User: The target is NADPH-dependent FMN reductase from Cytophagales.

Target sequence: MISVIACTNRPNSNSSKIARYYIKLLEDQGIVATLIDLNELPESYLFSALYHNQGKDLIFNAMKAKIAASEKFVFVVPEYNGSFPGVLKAFIDGLDYPASFKNKKGALLGLSSGVMGGSLALSHLTDILNYLGMHVLASKPRITRVEKTFIDGEINDPFLRDLILLQVKDLLNF

Starting minibinder: SMLDAMLARTLARIEANGSNPSAEDRRIAQEILVQLVKVDHAIRQTSLRIKRGPTPELLAKRAALKAQFEALAVEFEAHQ

The predicted pose of the binder on its target:
């Protein structure tokens, strides 16, 4: 099973829309994938469900169940302040170790409003996921200038679209 | 969607009643959630690839897991 993770808690985010786009690309290849949208984390996640009420939050427990049932992951990663969003690290910190990611496989897709496409965010996240025992796909497409590149649920750059499609194939063969 | 609706309804019942399930009940509920996710995925994956719909065995397994999860939620309410 494959989980596609929208790595921000921003409502109506480009990350959520791009995650749904990626799920459709997987379905076109005959693969059903599951969405994990970090915007659906409980409002008190950081100060309740993460530590002192660990295991008591059914919303987060449903996300953990999707992680546990998945062998492959796609992270749709916006760039915030030169890295990935803080909510992603908080989400990872609440997951079970080592079973959540150990010996599993992942692909990263970066996005930004600027020209860098989240390159540093992808580098930082790769190190974290490798520490947790995940094998991360070398191909990391970056959606630069996302407000202009991703319009109405579509990638309008044919070269970028082909890179993302190649990553889909590489993930399925990984 | 059907799994998400069931989870939302169960959560609303637990929060409304102030349930505090034991650590063991939480572990059992979590294992049932993992199995429900796997079975629901198998049903959806079969429907996408084969066009024949899910097998009676997969439908029966999902129904049994839903009943077990919902019974656990009712048990939490009974301990209030």
């Amino acid at each position: 099973m494959i989980s596609v993770i929208a790595c921000t808690n921003r409502p109506n985010s480009n990350s959520s829309k791009i995650a749904r786009y990626y799920i459709k690309l997987l379905e076109d290849q005959g693969i059903v994938a599951t969405l994990i949208d970090l915007n659906e984390l409980p409002e008190s996640y950081l100060f309740s469900a993460l530590y002192h009420n660990q295991g008591k939050d059914l919303i987060f427990n449903a996300m953990k169940a999707k992680i546990a049932a998945s062998e492959k992951f796609v992270f749709v990663v916006p760039e915030y302040n030169g890295s990935f969003p803080g909510v992603l690290k908080a989400f990872i910190d609440g997951l079970d170790y080592p079973a959540s990611f150990k010996n599993k496989k992942g692909a990263l897709l970066g996005l930004s409003s600027g020209v860098m496409g989240g390159s540093l965010a992808l580098s930082h996240l790769t190190d974290i996921l490798n520490y947790l025992g995940m094998h991360v796909l070398a191909s990391k497409p970056r959606i630069t200038r996302v407000e202009k590149t991703f319009i109405d649920g579509e990638i309008n750059d044919p070269f970028l679209r082909d890179l993302i499609l190649l990553q889909v194939k590489d993930l399925l063969n990984f | 969607s059907m799994l998400d609706a069931m989870l939302a309804r169960t959560l609303a019942r637990i929060e409304a009643n102030g349930s505090n399930p034991s650590a063991e009940d939480r572990r059992i509920a979590q294992e049932i959630l993992v199995q429900l996710v796997k079975v629901d995925h198998a049903i959806r994956q079969t429907s996408l690839r084969i066009k024949r719909g899910p097998t009676p065995e997969l439908l029966a397994k999902r129904a049994a897991l839903k009943a077990q999860f919902e019974a656990l939620a009712v048990e939490f309410e009974a301990h209030q």

All structures and binding effects here are computed, not measured.

The first candidate makes the binder swaps Leu7Met, Val34Ile and Arg44Trp. Leu7 has no steady contact, Val34 touches target Ala65 and Ala68, and Arg44 touches target Val32 and hydrogen-bonds to Ala33's backbone. What happens?

Model: The trio is predicted to weaken binding greatly, leaving no reliable pose. Extra bulk at 34 or 44 may crowd the interface. The starting design remains the template.

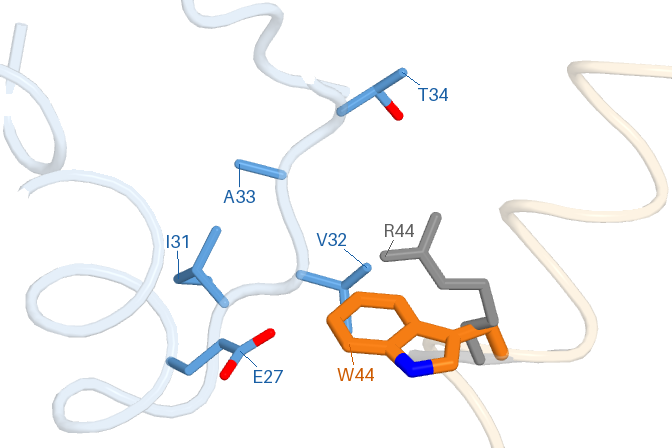
Arg44Trp overlaid on the template near target Val32 and Ala33, with the old side chain gray, the new orange and target residues blue. In every panel, a dashed line is a polar contact in that particular model; the text follows the consensus of the predictions, so the two can differ.

User: What about Leu7Ala and His41Met? His41, in binder helix 2, touches target Met1 and Val32 and hydrogen-bonds to Val32's backbone.

Model: Predicted binding is essentially unchanged, so the template stays. Met41 loses the hydrogen bond but adds target Ala33 and Thr34, perhaps compensating through broader packing. Ala7 makes no steady contact.

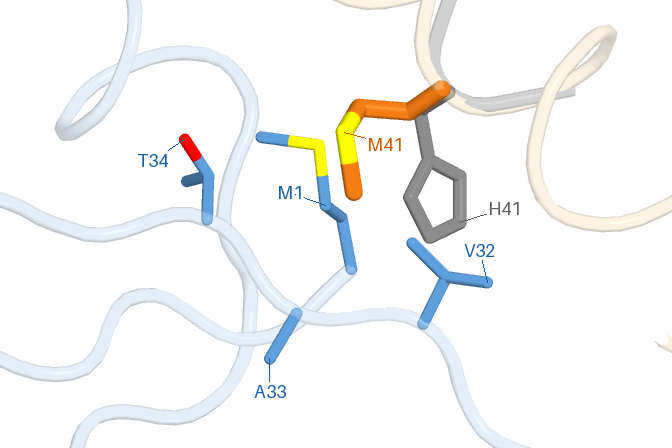
His41Met beside target Met1, Val32, Ala33 and Thr34.

User: And His41Asn with Gln45Arg? Like His41, Gln45 touches target Val32, and it hydrogen-bonds to the Gly30 and Val32 backbones.

Model: This pair is predicted to weaken binding sharply and is dropped. No dependable pose emerges. Arginine may be unable to reproduce the hydrogen bonds of glutamine's amide.

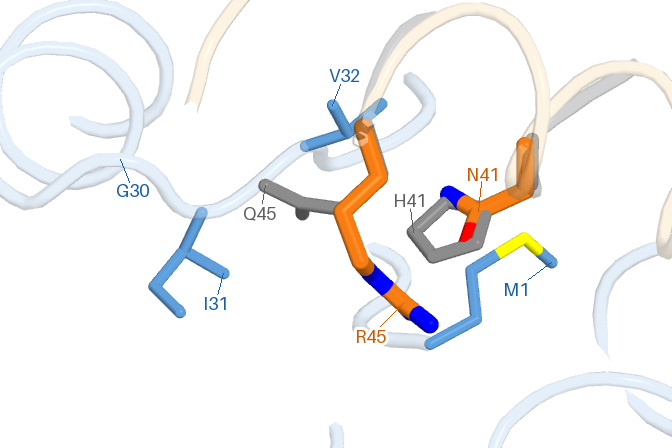
His41Asn and Gln45Arg near target Met1, Gly30 and Val32.

User: Next come Leu11Lys, Lys38Arg and Ala71Ser. Leu11, in helix 1, touches target Leu58, Lys38 touches target Ala69, and Ala71 has no steady partner.

Model: Together they are predicted to strengthen binding, and this becomes the template. Lys11 shifts to target Ile59, while binder Thr10 and Ile14 gain Leu58. Arg38 only grazes Ala68 and Ala69, Ser71 stays clear, and Arg44 loses its hydrogen bond. Helix 1 may sit better, though no single swap can be credited.

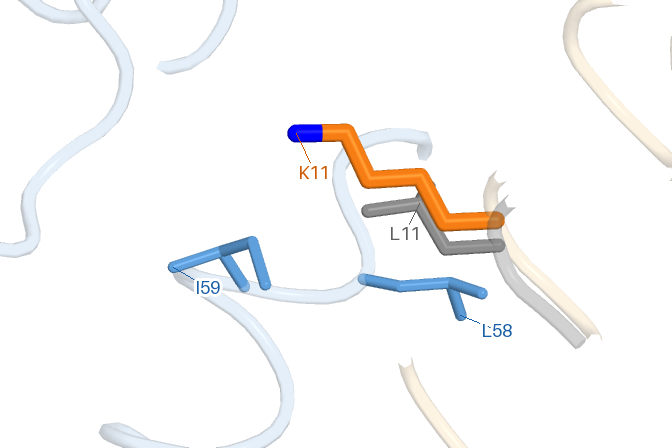
Leu11Lys beside target Leu58 and Ile59.

User: How do Thr10Ala, Arg13Ala and Arg52Lys fare? Only Thr10 has a steady contact, with target Leu58.

Model: They are predicted to weaken binding and are not kept. Ala10 hardly reaches Leu58, and binder Leu33 loses target Ala65. Reduced nonpolar packing is a plausible cause.

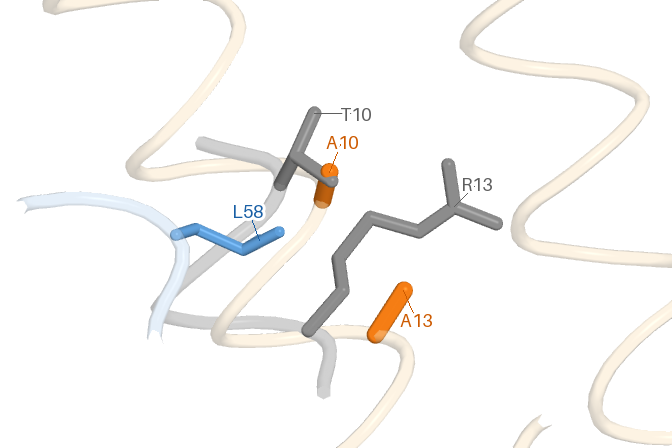
Thr10Ala and Arg13Ala with target Leu58.

User: Consider Arg38Met, Leu48Ile and Phe69Ala. Arg38 grazes target Ala68 and Ala69, Leu48 rests on target Glu27, Gly30, Ile31 and Val32, and binder Phe69 brushes target Leu58.

Model: The set is predicted to weaken binding severely, with no trustworthy pose, so the template stands. Removing the phenylalanine ring might destabilize the binder, or isoleucine's branching might fit poorly.

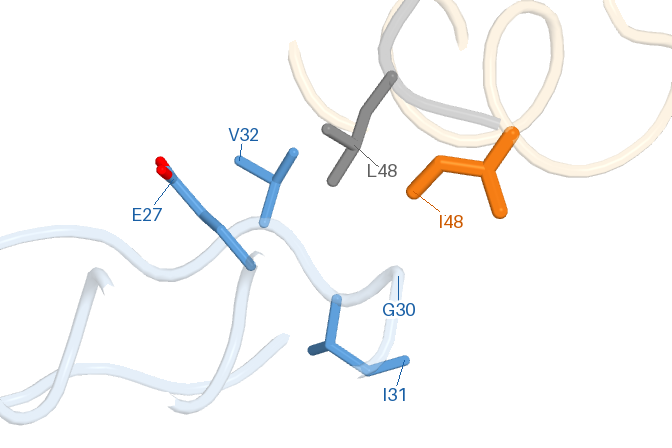
Leu48Ile overlaid on the template near target Glu27, Gly30, Ile31 and Val32.

User: What of Leu33Ala with Leu48Lys? Leu33 lies against the target helix at Asn61, Ala62 and Ala65, while Leu48 covers the Gly30 loop.

Model: These are predicted to weaken binding greatly and are discarded. Ala33 only skims Ala65, and Lys48 retains just Glu27 and Val32. Binder Leu7 and Lys11 gain contacts, but Ile14 and Val37 lose some. Both leucines probably supply useful nonpolar packing.

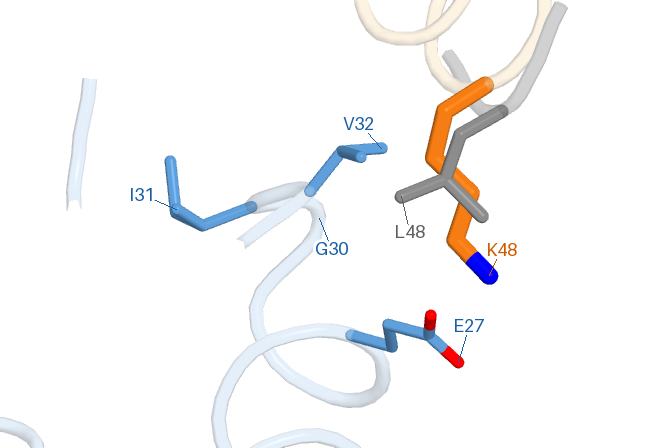
Leu48Lys near target Glu27, Gly30, Ile31 and Val32.

User: And Leu33Phe with Arg44Met? Leu33 meets that same helix, and Arg44 now touches only target Val32.

Model: The candidate is predicted to weaken binding drastically and is set aside. It has no credible pose, possibly because a rigid ring cannot fit where leucine sits.

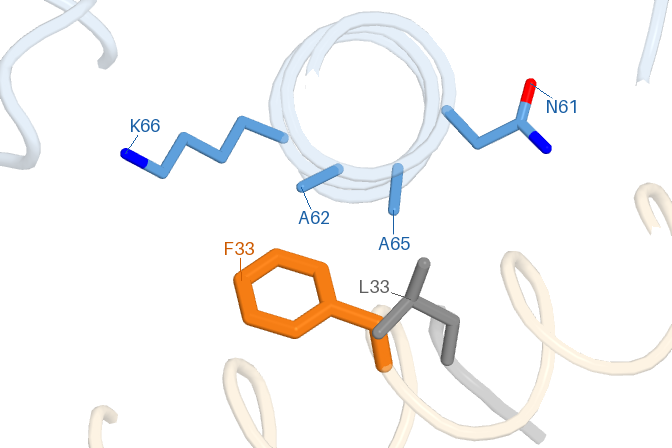
Leu33Phe overlaid on the template near target Asn61, Ala62 and Ala65.

User: What do Arg38Met and Gln45Trp do? Arg38 is marginal at target Ala68 and Ala69, while Gln45 bonds to the target's loop backbone.

Model: They are predicted to weaken binding, so the template holds. Met38 grazes Ala69, and Trp45 lies on Gly30, Ile31 and Val32 without glutamine's hydrogen bonds. Binder Arg44 regains its bond, while Leu48 loses Ile31. Packing seems a poor substitute for polar pairing at 45.

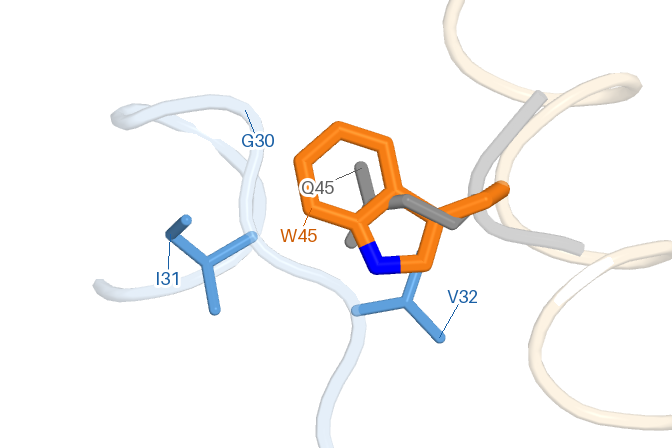
Gln45Trp against target Gly30, Ile31 and Val32.

User: How about Val34Ala and Arg38Tyr? Val34 sits on target Ala65 and Ala68, next to Arg38's light contacts.

Model: This combination is predicted to weaken binding greatly, gives no reliable pose and is dropped. Alanine may leave a gap against the small target side chains, or tyrosine may crowd them.

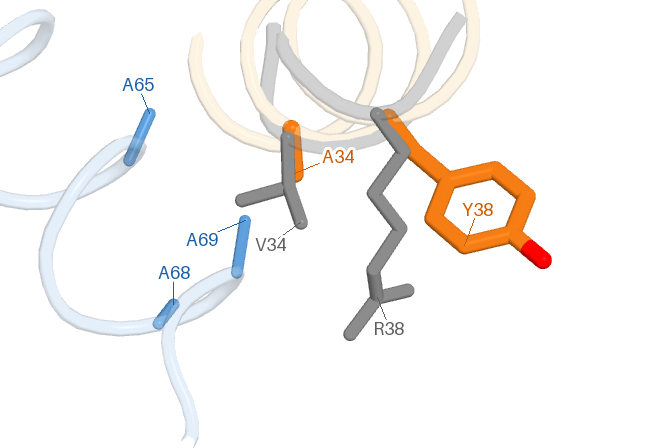
Val34Ala and Arg38Tyr overlaid on the template near target Ala65, Ala68 and Ala69.

User: Now take Leu33Val, Arg44Asn and Leu48Phe. Leu33 touches the target helix around Ala62, and the other two share target Val32.

Model: They are predicted to weaken binding and are not adopted. Val33 scarcely reaches Ala65, Asn44 scarcely reaches Val32, and Phe48 loses Ile31. Binder His41's hydrogen bond and Ile14's contact also disappear. The shorter side chains likely loosen the fit.

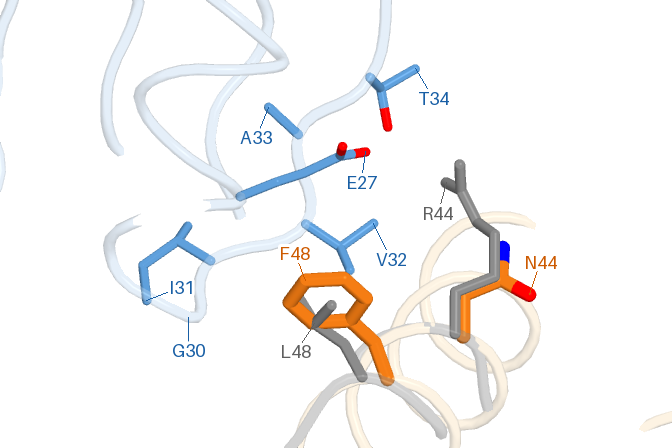
Leu48Phe and Arg44Asn near target Glu27, Gly30, Ile31 and Val32.

User: What about Arg26Leu, Val37Thr and Arg38Gln? Arg26 touches target Gly55 and the like-charged Lys56. Val37 nestles among target Met1, Ala65, Lys66 and Ala69, with Arg38 at the edge.

Model: The swaps are predicted to weaken binding sharply, so the template stays. No convincing pose forms. Burying threonine's hydroxyl in a largely nonpolar spot could outweigh any relief of charge repulsion.

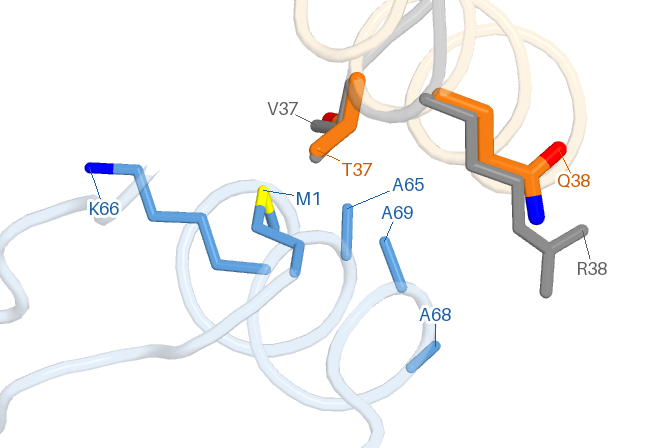
Val37Thr and Arg38Gln near target Met1, Ala65, Lys66 and Ala69.

User: And Lys11Leu with His41Asn? Lys11 touches target Ile59, and His41 spans target Met1 and Val32.

Model: The pair is predicted to weaken binding and is left behind. Leu11 touches Leu58 and Ile59, and binder Arg44 recovers its hydrogen bond, but Asn41 keeps only Met1. Either losing Val32 or undoing the lysine swap could be responsible.

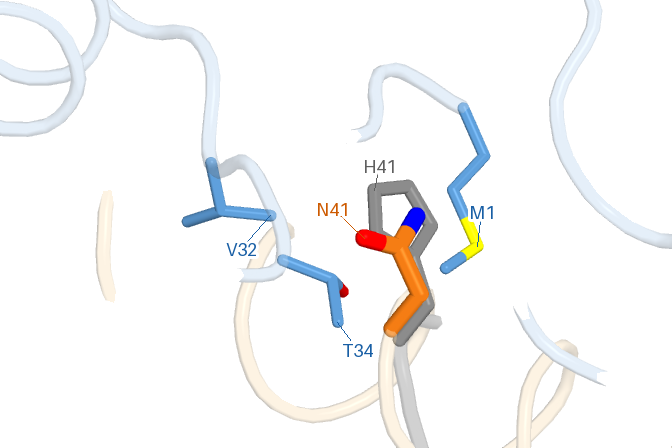
His41Asn near target Met1, Val32 and Thr34.

User: How do Arg38Lys and Arg44Leu compare? Arg38 brushes target Ala68 and Ala69, and Arg44 rests on target Val32.

Model: Predicted binding holds about level, and the template is retained. Lys38 touches Ala69 and Leu44 keeps Val32, although binder Ile14 and Leu33 each lose a contact. Position 44 apparently can do without a charge.

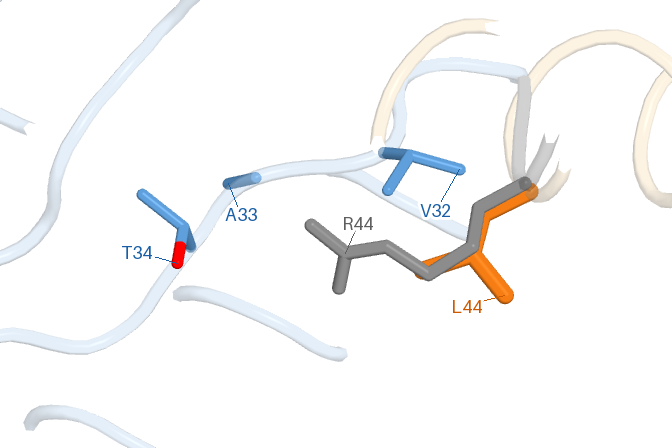
Arg44Leu beside target Val32, Ala33 and Thr34.

User: What happens with Thr46Val and Arg49Lys? Both are in helix 2, where Thr46 has no steady partner and Arg49 skims target Gly30 and Ile31.

Model: They are predicted to strengthen binding greatly, making this the template. Neither new residue steadily touches the target. Binder Leu7 gains Leu58 and Ala62, Arg44 bonds to Ala33's backbone again, and Arg26's close approach to Lys56's charge eases. Ile14 loses Leu58, and Leu48 loses Glu27. The effect looks indirect, perhaps through how the helices settle.

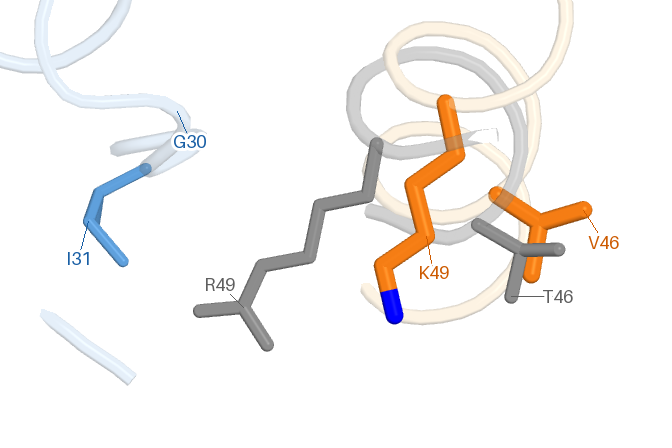
Arg49Lys and Thr46Val with target Gly30 and Ile31.

User: Next are His41Asn, Arg52Lys and Lys61Glu. His41 bonds to target Val32's backbone, Arg52 now bonds to target Glu27's backbone, and binder Lys61 has no steady contact.

Model: Binding is predicted to stay much the same, so nothing is carried forward. Asn41 touches only Met1, Lys52 grazes Glu27 and Gly30, and Glu61 stays clear. Both hydrogen bonds seem dispensable here, which cautions against blaming Asn41 alone for earlier losses.

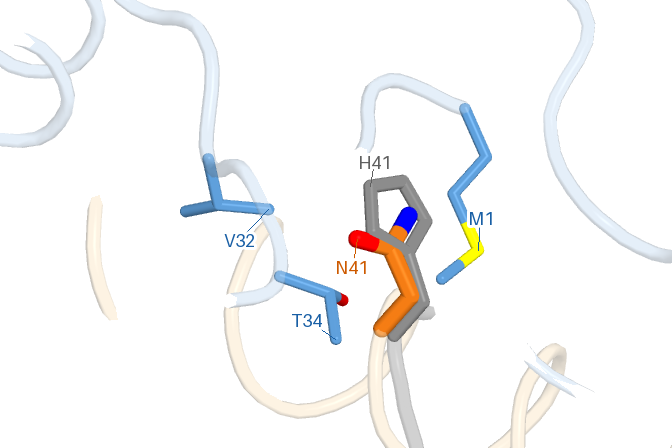
His41Asn beside target Met1, Val32 and Thr34.

User: And Lys11Trp, Gln45Glu and Leu48Thr? Lys11 now grazes target Leu58 and Ile59, Gln45 bonds to the Gly30 and Val32 backbones, and Leu48 touches both those target residues.

Model: They are predicted to weaken binding severely and are dropped. Trp11 finds no steady partner, Glu45 hardly touches Val32, and Thr48 keeps only Val32. Binder Leu7, Thr10 and Arg52 lose contacts too. Glutamate cannot donate hydrogen bonds to backbone carbonyls, which may explain part of the loss.

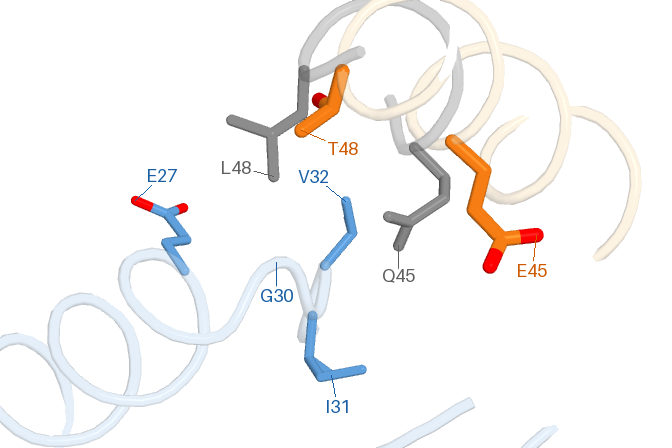
Leu48Thr and Gln45Glu near target Gly30, Ile31 and Val32.

User: Which design is best overall, and what does this target want?

Model: The best carries Leu11Lys, Lys38Arg, Thr46Val, Arg49Lys and Ala71Ser, together predicted to strengthen binding greatly over the start.

Its sequence: SMLDAMLARTKARIEANGSNPSAEDRRIAQEILVQLVRVDHAIRQVSLKIKRGPTPELLAKRAALKAQFESLAVEFEAHQ

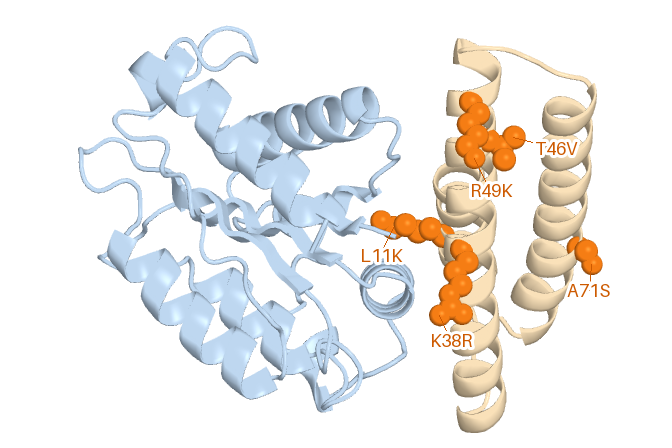
The final complex, with the target pale blue, the binder pale orange and changed side chains as orange spheres.

The predictions favor medium-sized nonpolar side chains at binder Leu33, Val34 and Val37, against the target helix from Asn61 to Ala69. Binder Leu7, Thr10 and Phe76 cover target Leu58, and Gln30 bonds to Asn61's backbone.

Around target Gly30 to Thr34, they favor an amide at binder 45 for backbone hydrogen bonds, with leucine at 48. His41 and Arg44 bond here too but seem more tolerant, accepting methionine and leucine respectively. Val46 and Lys49 are favored together despite lacking steady contacts.

The predictions argue against resizing 33 or 34, making 37 polar, or replacing Gln45 or Leu48. Because swaps always come in groups, these preferences remain inferences.